# An antibody interface on an Xre-family antitoxin

The target was the antitoxin component of a toxin-antitoxin system from Dialister invisus, a member of the Xre family, and its sequence may represent a single domain. The site was a helical face and the loop following it. The binder was an antibody Fv with a heavy chain (HC) and a light chain (LC). All structures were modeled, so every effect on binding is a prediction rather than a measurement.

Target sequence: MDNKEFHRQLKILFALADVTAACAAQKADMTPQNLNNKISRGSLRAIDLYNIAAALGYDIVFKKRDNQ

Starting design: VH: QVQLVQSGAEVKKPGSSVKVSCKASGGNINDYLISWVRQAPGQGLEWMGWIIQIIRETNYAQKFQGRVIITADESSNTAYMELNSLKSEDTAVYYCAKEDLNDDGDDDLTIHNGLDIWGQGTMVTVSS VL: DIVLTQTPLSLPVSLGDQASISCRSSQSVVNSNGESNLHWYLQKPGQSPKLLIYKVSDRASGVPDRFSGSGSGTDFTLKISRVEAEDLGVYFCSQRGRNMRLTFGAGTKLELK

A model of the two together, with the target as the first chain:
């Protein structure tokens, strides 16, 4: 997954929640500019993603891949 | 040209299940929101649910929650709708239809076209 | 869920008439971006539905300019300036709401007198 595809998937999650990216950033205690910059530069931290997901009502889970 | 081609008509007994396929050609299902919509004879359109395969999410209409399972297989570019515990009132034409999940560079994703491509429909008849 | 009420349910016309179909939503259909995801479909006899108008007023590809959509908030209208034989069928309004859920109006049958 590249950064452009990751950004697209985040936008889908925002649309499902019926919130703008700006509103999502504010819910996670970030400015909209800060969030946009982190995504576009590929510098979004894992904790930032966790906080955004939590604010939208999502859990982050790890699923073991079935490729042994 | 994107097309959605559905599996053929089915005749089912009450209490059984049906699984309808919807194969996309000319595009990738990872770029779509796929909805399933049914229409009983002489009736209107009834939304059953959607799948957004790229994020592995589904959403079902309350009426069908617990009876419907919508899935997709990326390798075959095909979506599926399974309806369980069939009753005579489930006799209908079942459609798959898509909306694009295009990223046009805006900060927010916009679904532009509504359900712009529909499958040909699959008649499911439930009779004893 | 948002309920869409279409009026009339049946609209008898003569070819060349102007036709007007109403769709009223039980709640505002304006999303967080300020857009109304209110769409119109035409289902001709024996066919799948076909997208006619999206986002209230935008015509889908290949749709003649005799079709126009308008409205805001909860009240929406589809107009056909001069009905042709290929316009006969059932018109459905639809909206995309919270969690991208869809609802449809009950349909308006456009038919010859």
């Amino acid at each position: 997954m590249d950064n452009k595809e990751f950004h697209r998937q985040l936008k889908i999650l925002f649309a499902l929640a019926d919130v703008t990216a700006a509103c999502a950033a504010q819910k996670a205690d970030m400015t909209p500019q800060n969030l946009n910059n982190k995504i576009s530069r590929g510098s979004l931290r894992a904790i930032d993603l966790y906080n955004i997901a939590a604010a939208l009502g999502y859990d982050i889970v790890f699923k073991k891949r079935d490729n042994q | 040209q994107v097309q959605l081609v559905q599996s053929g008509a089915e005749v089912k007994k009450p209490g059984s299940s049906v699984k309808v396929s919807c194969k996309a050609s000319g595009g990738n299902i990872n770029d779509y929101l796929i909805s399933w919509v049914r229409q009983a004879p002489g009736q209107g359109l009834e939304w059953m649910g959607w799948i957004i395969q790229i994020i592995r999410e589904t959403n079902y209409a309350q009426k069908f929650q617990g009876r419907v399972i919508i899935t997709a297989d990326e390798s075959s570019n095909t979506a599926y709708m399974e309806l369980n515990s069939l009753k005579s009132e489930d006799t209908a034409v079942y459609y798959c239809a898509k909306e694009d999940l295009n990223d046009d560079g805006d900060d927010d994703l916009t679904i532009h076209n509504g359900l712009d491509i529909w499958g040909q429909g699959t008649m499911v008849t439930v009779s004893s | 869920d948002i309920v869409l009420t279409q009026t009339p349910l049946s609209l008898p016309v003569s070819l060349g008439d102007q036709a007007s179909i109403s769709c009223r939503s039980s709640q505002s259909v304006v999303n967080s971006n300020g857009e109304s995801n209110l769409h119109w479909y035409l289902q001709k006899p024996g066919q799948s539905p076909k997208l006619l108008i999206y986002k209230v007023s935008d015509r889908a590809s290949g749709v003649p300019d005799r079709f126009s959509g308008s409205g805001s908030g909860t009240d929406f209208t589809l107009k056909i300036s001069r009905v042709e034989a290929e316009d006969l069928g059932v018109y459905f309004c639809s909206q995309r709401g919270r969690n991208m859920r869809l609802t449809f109006g009950a349909g308006t049958k456009l038919e010859l007198k």

Numbering is sequential along each chain, and residues without HC or LC belong to the target. Initially, CDR-H2 lay against Gln9, Ile12 and Leu16, while CDR-H1 met Arg8. CDR-H3 reached Arg8, Lys11, Ile12, Thr20 and Ala21, and the light chain touched Ala15, Leu16 and Asp18.

## The heavy chain along the helix

The first variant changed HC Ile54 and HC Ile55, both in CDR-H2, to Val and was predicted to be helpful. Both valines still rested on Gln9, and HC Val55 kept Ile12 while adding Leu13. HC Glu57 gained contact with Leu16 and LC Arg98 with Asp18, although LC Met100 lost Ala15. Shorter branched side chains may have let the loop settle closer. This became the best design so far.

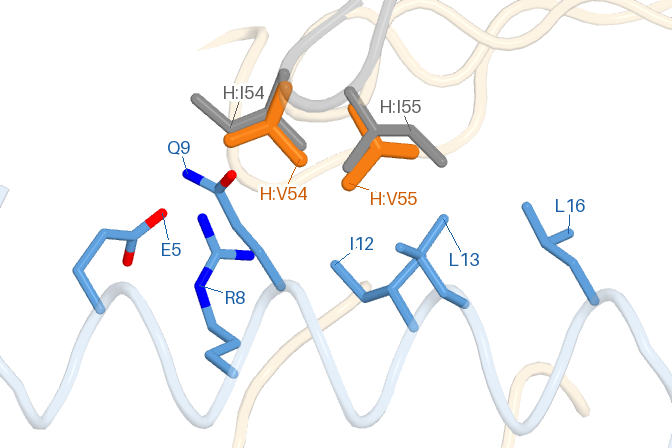
HC Ile54 and HC Ile55 to Val near Gln9, Ile12 and Leu13, with old side chains gray, new ones orange and target residues blue. These views use one predicted model apiece and draw its polar contacts as dashes; only those that persist from model to model count as bonds in the text.

Changing HC Val54 to Thr, with HC Asp103 to Tyr and HC Leu109 to Val in CDR-H3, was predicted to be very harmful. The threonine hydrogen-bonded to Glu5 and Gln9, and HC Val109 retained Lys11 and Ile12. The tyrosine, however, lay against Arg8 without replacing the aspartate's salt bridge to Lys11, a plausible cost. The changes were discarded.

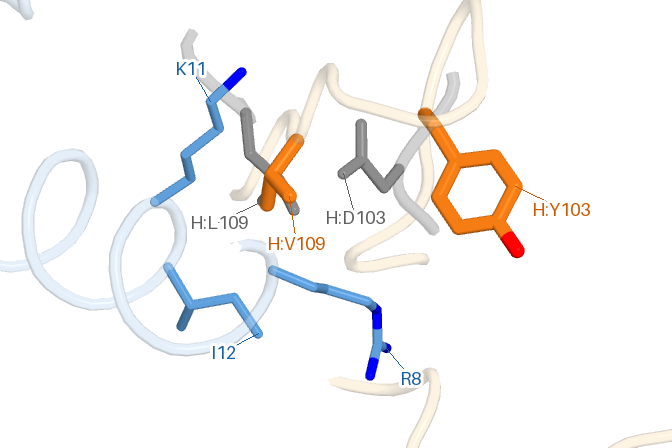
HC Leu109 to Val and HC Asp103 to Tyr beside Arg8, Lys11 and Ile12.

HC Asn30 to Thr in CDR-H1 and HC Asp106 to Asn in CDR-H3 were together predicted to be harmless, with no gain to carry forward. Their hydrogen bonds, to Arg8 and Lys11 respectively, persisted. Both used the binder's backbone, which probably explains the tolerance.

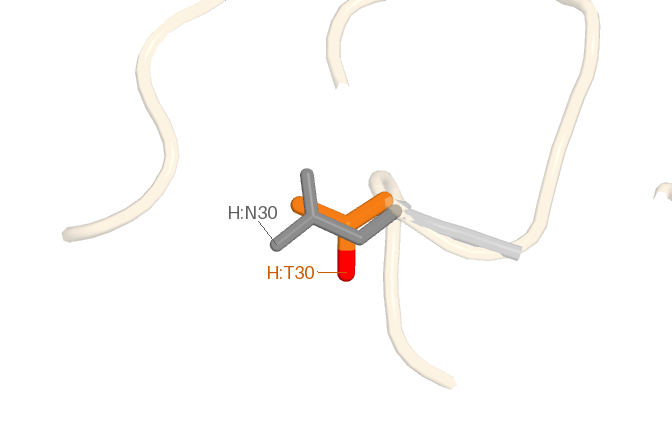
HC Asn30 to Thr, with no target residue near enough to draw.

A variant combining HC Asp31 to Trp in CDR-H1 with HC Trp50 to Ile and HC Val55 to Tyr was predicted to be severely harmful and was rejected. No reliable binding arrangement emerged. It had removed the charge pairing with Arg8, shrunk the cover over Leu16 and added bulk beside Ile12, any of which could have mattered.

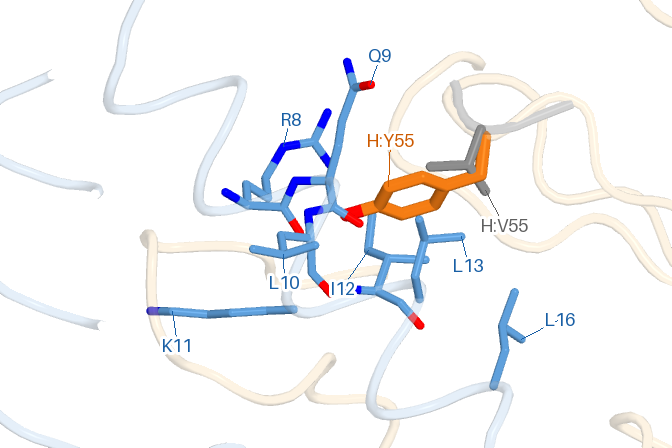
HC Val55 to Tyr, overlaid on the earlier pose near Gln9, Ile12 and Leu13.

In CDR-H3, HC Leu101 to Tyr with HC Asp107 to His was predicted to be harmless, leaving the best design so far in place. The tyrosine stayed on Ile12 but lost the backbone hydrogen bond to Arg8, and HC Asp103 packed less well. The histidine hydrogen-bonded to Asn36, whereas the aspartate had only grazed Lys11 and Ala21. Gains and losses may have cancelled.

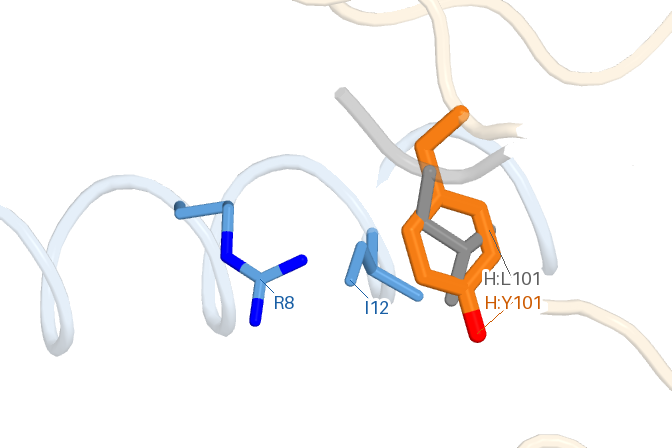
HC Leu101 to Tyr beside Arg8 and Ile12.

## Around Leu16, Asp18 and the CDR-H3 loop

HC Glu57 to Ile in CDR-H2, alongside LC Val29 to Thr and LC Asn31 to Leu in CDR-L1, was predicted to be helpful. The isoleucine gave up the glutamate's packing and hydrogen bond with Tyr58 but stayed on Leu16, where a nonpolar neighbor is chemically suitable. LC Leu31 settled against Asp18, which the asparagine had scarcely reached. LC position 29 remained uninvolved, and HC Val55 lost Leu13. All three changes were carried forward, their individual effects unresolved.

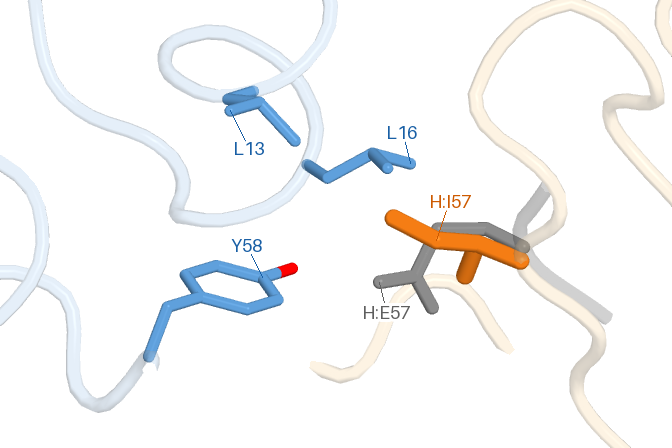
HC Glu57 to Ile near Leu13, Leu16 and Tyr58.

The pairing of HC Asp107 to Ser with LC Ser36 to Thr, in CDR-L1, was predicted to be harmless but was not adopted. HC Ser107 merely brushed Lys11 and Ala21, as its predecessor had, and LC position 36 had no lasting contact in either form.

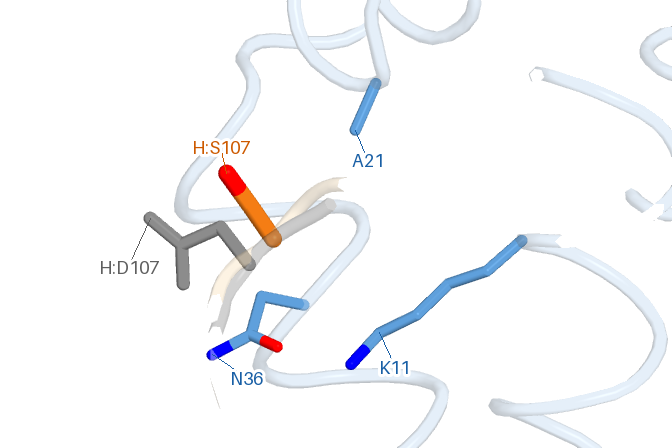
HC Asp107 to Ser near Lys11, Ala21 and Asn36.

When HC Gly105 to Trp and HC Asp107 to Asn accompanied LC Arg98 to Trp in CDR-L3, the result was predicted to be harmful and was set aside. HC Trp105 hardly reached Lys11, much like the glycine, while HC Asn107 gained a backbone hydrogen bond to it. LC Trp98 only skimmed Leu16 and Asp18, whereas the arginine had lain against Asp18. Losing a positive charge beside that acid, or the glycine's flexibility, may have been responsible.

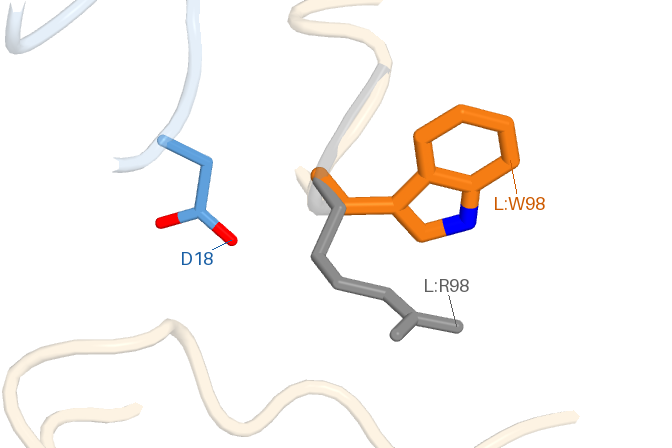
LC Arg98 to Trp beside Asp18.

HC Asp107 to Ser, now with LC Gly97 to Ser in CDR-L3, was predicted to be harmless. The former again stayed at the fringe of Lys11 and Ala21, and LC position 97 engaged nothing consistently before or after. Neither change was retained.

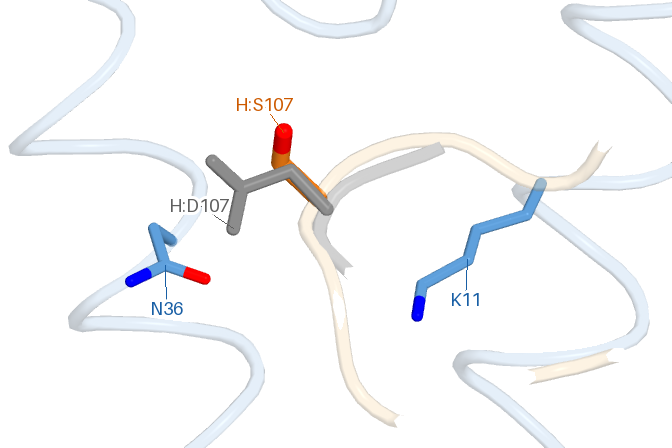
HC Asp107 to Ser near Lys11 and Asn36.

For HC Leu101 to Arg with LC Arg98 to Ser, the predicted effect was highly harmful, and the pair was dropped. The complex could not be modeled with confidence. The leucine had only lightly touched Arg8 and Ile12, but a positive charge there might repel Arg8. The serine also removed the long basic side chain beside Asp18.

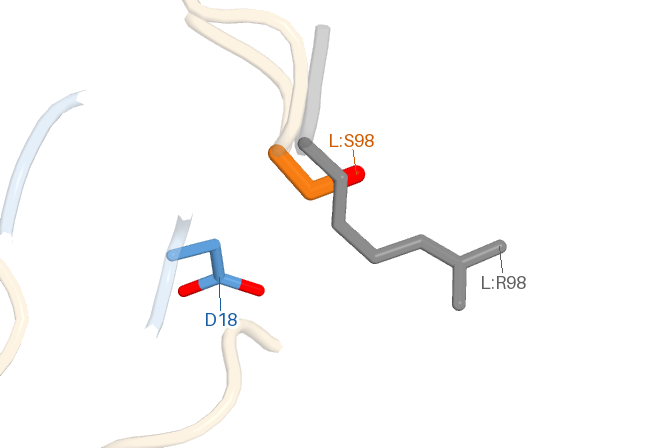
LC Arg98 to Ser, overlaid on the earlier pose beside Asp18.

## Across the helix and its adjoining loop

The next variant carried HC Val54 to Leu, HC Val55 to Ala, HC Asp103 to Gly and LC Ser32 to Tyr in CDR-L1, and was predicted to be very harmful. It yielded no dependable pose and was abandoned. Besides reshaping the surface against Gln9 and Ile12, it removed the salt bridge partner of Lys11 and the small serine that hydrogen-bonded to Asp18. The cause could not be isolated.

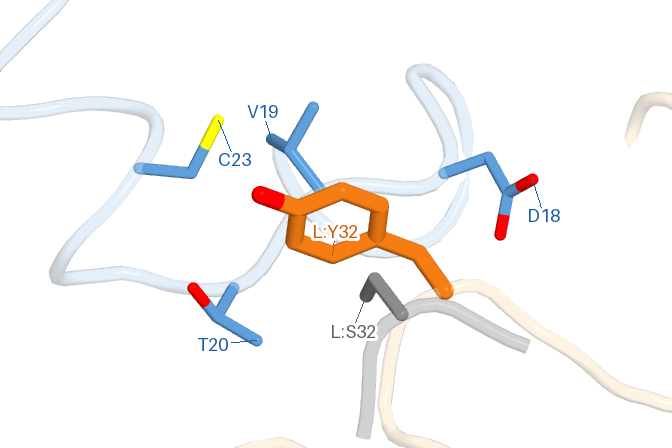
LC Ser32 to Tyr near Asp18, Val19 and Thr20.

HC Val55 to Arg, HC Leu109 to His and LC Leu31 to Tyr were jointly predicted to be strongly harmful and were not kept. The binder shifted. The arginine hydrogen-bonded to Gln9 but left Ile12, the histidine exchanged Lys11 and Ile12 for His7, Ala21, Asn36 and Ile39, and the tyrosine moved from Asp18 to Val19 and Thr20. HC Ile52 and HC Ile57 both lost Leu16. The new polar contacts apparently could not replace the original hydrophobic fit.

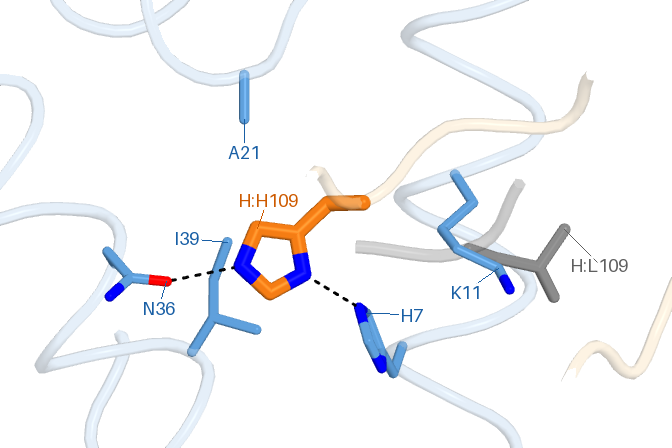
HC Leu109 to His near His7, Ala21, Asn36 and Ile39, with the old binder overlaid on the new pose.

Returning HC Val55 to Ile while changing HC Asp103 to Trp and LC Ser32 to Arg was predicted to be very harmful, so the best design so far stood. The isoleucine preserved contact with Gln9 and Ile12. The tryptophan spread over His7, Arg8 and Lys11 but could form no salt bridge. LC Arg32 reached Val19 and kept the backbone-mediated bonds with Asp18, yet lost the bond between side chains. Specific polar pairing seemed to matter more than bulk.

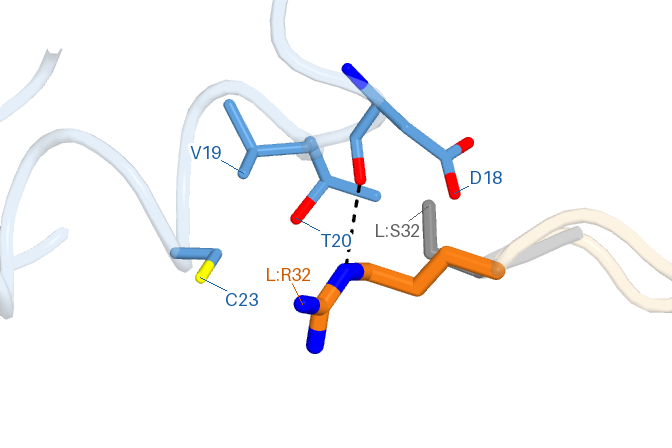
LC Ser32 to Arg near Asp18, Val19 and Thr20.

A severely harmful effect was predicted for HC Asn30 to Gly, HC Leu101 to Ala, HC Asp103 to Gln and HC Asp106 to Pro together. No credible pose was obtained, and the variant was discarded. Glutamine lacks the charge that paired with Lys11, and proline may have distorted the backbone that bonded to it. The glycine and alanine also trimmed side chains near Arg8.

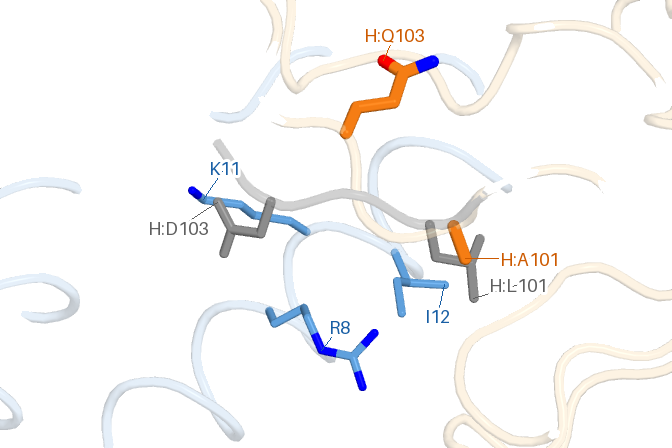
HC Asp103 to Gln and HC Leu101 to Ala, overlaid on the earlier pose near Arg8, Lys11 and Ile12.

## CDR-H3 and its neighbors

HC Gln53 to His in CDR-H2, HC Asp106 to Ser and HC Thr110 to Asp in CDR-H3, and LC Ser36 to Thr were collectively predicted to be helpful. HC Ser106 preserved the backbone hydrogen bond to Lys11, and the other positions had no steady target contact before or after. HC Ile111 newly met Leu16, suggesting an indirect effect on loop shape, though the changed residues' own contacts did not explain the gain. This became the best design so far.

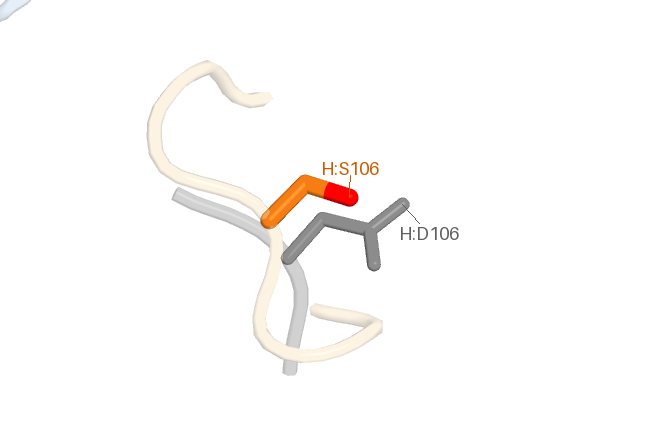
HC Asp106 to Ser, with no target residue near enough to draw.

Combining HC Leu101 to Thr, HC Asp108 to Val, HC Leu109 to Trp and LC Ser32 to Lys was predicted to be highly harmful, and none was adopted. The threonine still engaged Arg8 and Ile12, and the tryptophan added Ala15 to the leucine's contacts. However, HC Val108 lost Thr20 and the hydrogen bond to the Ala21 backbone, while LC Lys32 touched Asp18 without hydrogen bonding. These polar losses probably contributed.

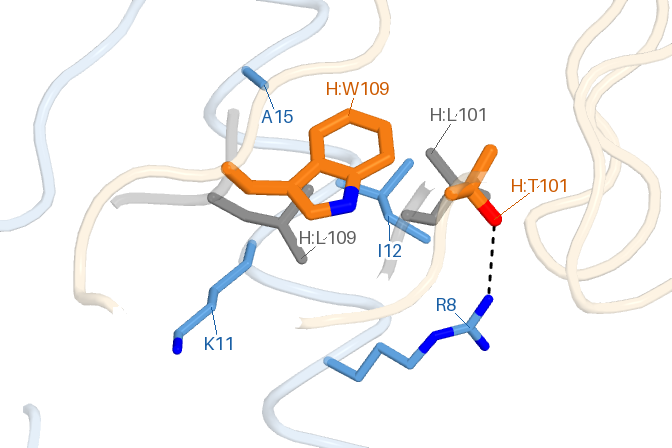
HC Leu109 to Trp and HC Leu101 to Thr near Arg8, Lys11, Ile12 and Ala15.

HC Ile57 to Asn with HC Asp103 to Gly was predicted to be very harmful and was rejected. The asparagine remained on Leu16, albeit as a more polar partner, but the glycine lost its hold on Arg8 and Lys11. The bond from HC Leu101 to Arg8 and the contact of HC Ile111 with Leu16 also vanished, hinting that CDR-H3 had loosened.

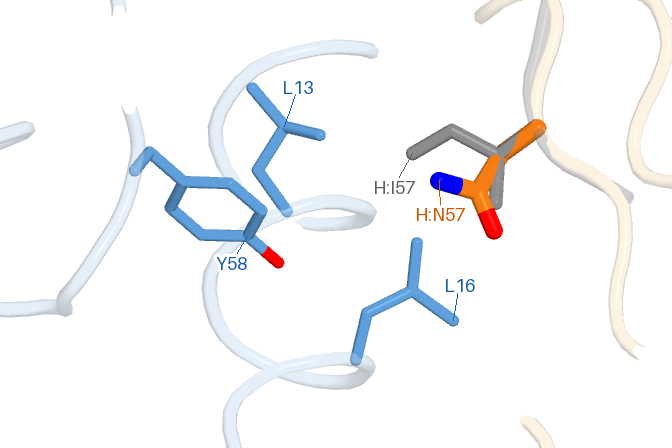
HC Ile57 to Asn near Leu13, Leu16 and Tyr58.

Changing HC Asn30 to Asp, HC Trp50 to Met, HC Asp103 to Glu and HC Ser106 to Gln was predicted to be strongly harmful. The backbone bonds from HC positions 30 and 106 survived, but the methionine barely reached Leu16. Despite its charge, the glutamate only grazed Lys11, suggesting that the salt bridge also depended on side-chain length. The variant was not kept.

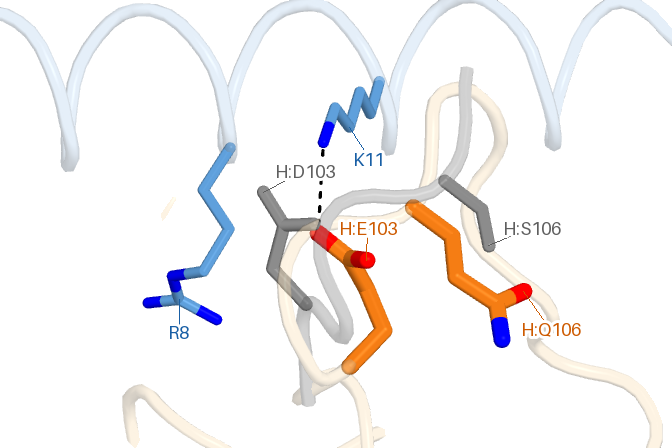
HC Asp103 to Glu and HC Ser106 to Gln near Arg8 and Lys11.

## The complete interface

The best design overall carried HC His53, Val54, Val55, Ile57, Ser106 and Asp110, with LC Thr29, Leu31 and Thr36. It was predicted to bind far better than the starting design, with moderate confidence in the modeled interface.

Final design: VH: QVQLVQSGAEVKKPGSSVKVSCKASGGNINDYLISWVRQAPGQGLEWMGWIIHVVRITNYAQKFQGRVIITADESSNTAYMELNSLKSEDTAVYYCAKEDLNDDGSDDLDIHNGLDIWGQGTMVTVSS VL: DIVLTQTPLSLPVSLGDQASISCRSSQSTVLSNGETNLHWYLQKPGQSPKLLIYKVSDRASGVPDRFSGSGSGTDFTLKISRVEAEDLGVYFCSQRGRNMRLTFGAGTKLELK

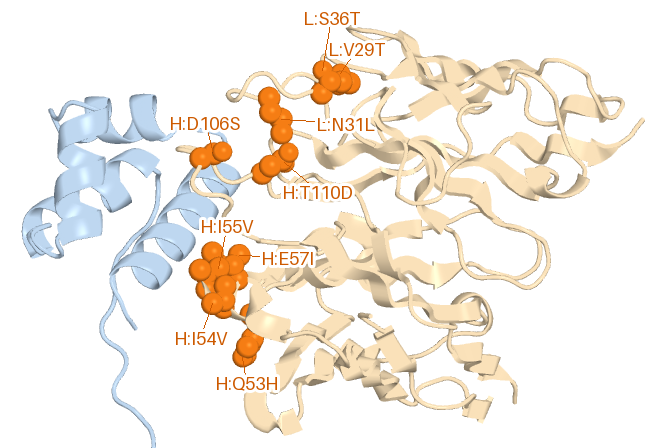
The whole final complex, with the target pale blue, the binder pale orange and side chains that differ from the start as orange spheres.

The predictions favored nonpolar cover over Ile12 and Leu16, with compact valines at HC positions 54 and 55 beside Gln9. HC Trp50, Ile52, Ile57, Leu109 and Ile111 completed this patch, along with LC Met100. Around it, they favored closely matched polar partners: HC Asp31 for Arg8, HC Asp103 for Lys11, HC Asp108 for the Ala21 backbone, and the small hydroxyl of LC Ser32 for Asp18, supported by LC Leu31 and a salt bridge from LC Arg98.

Modest polar substitutions were tolerated at HC positions 30, 106 and 107. By contrast, every variant replacing HC Asp103, HC Trp50, HC Leu109 or LC Ser32 was predicted to be very harmful, although none of these changes was tested alone. The predictions therefore argued against bulky or charged residues at HC position 55, against enlarging LC Ser32, and against trading the short acid at Lys11 for a longer or neutral side chain.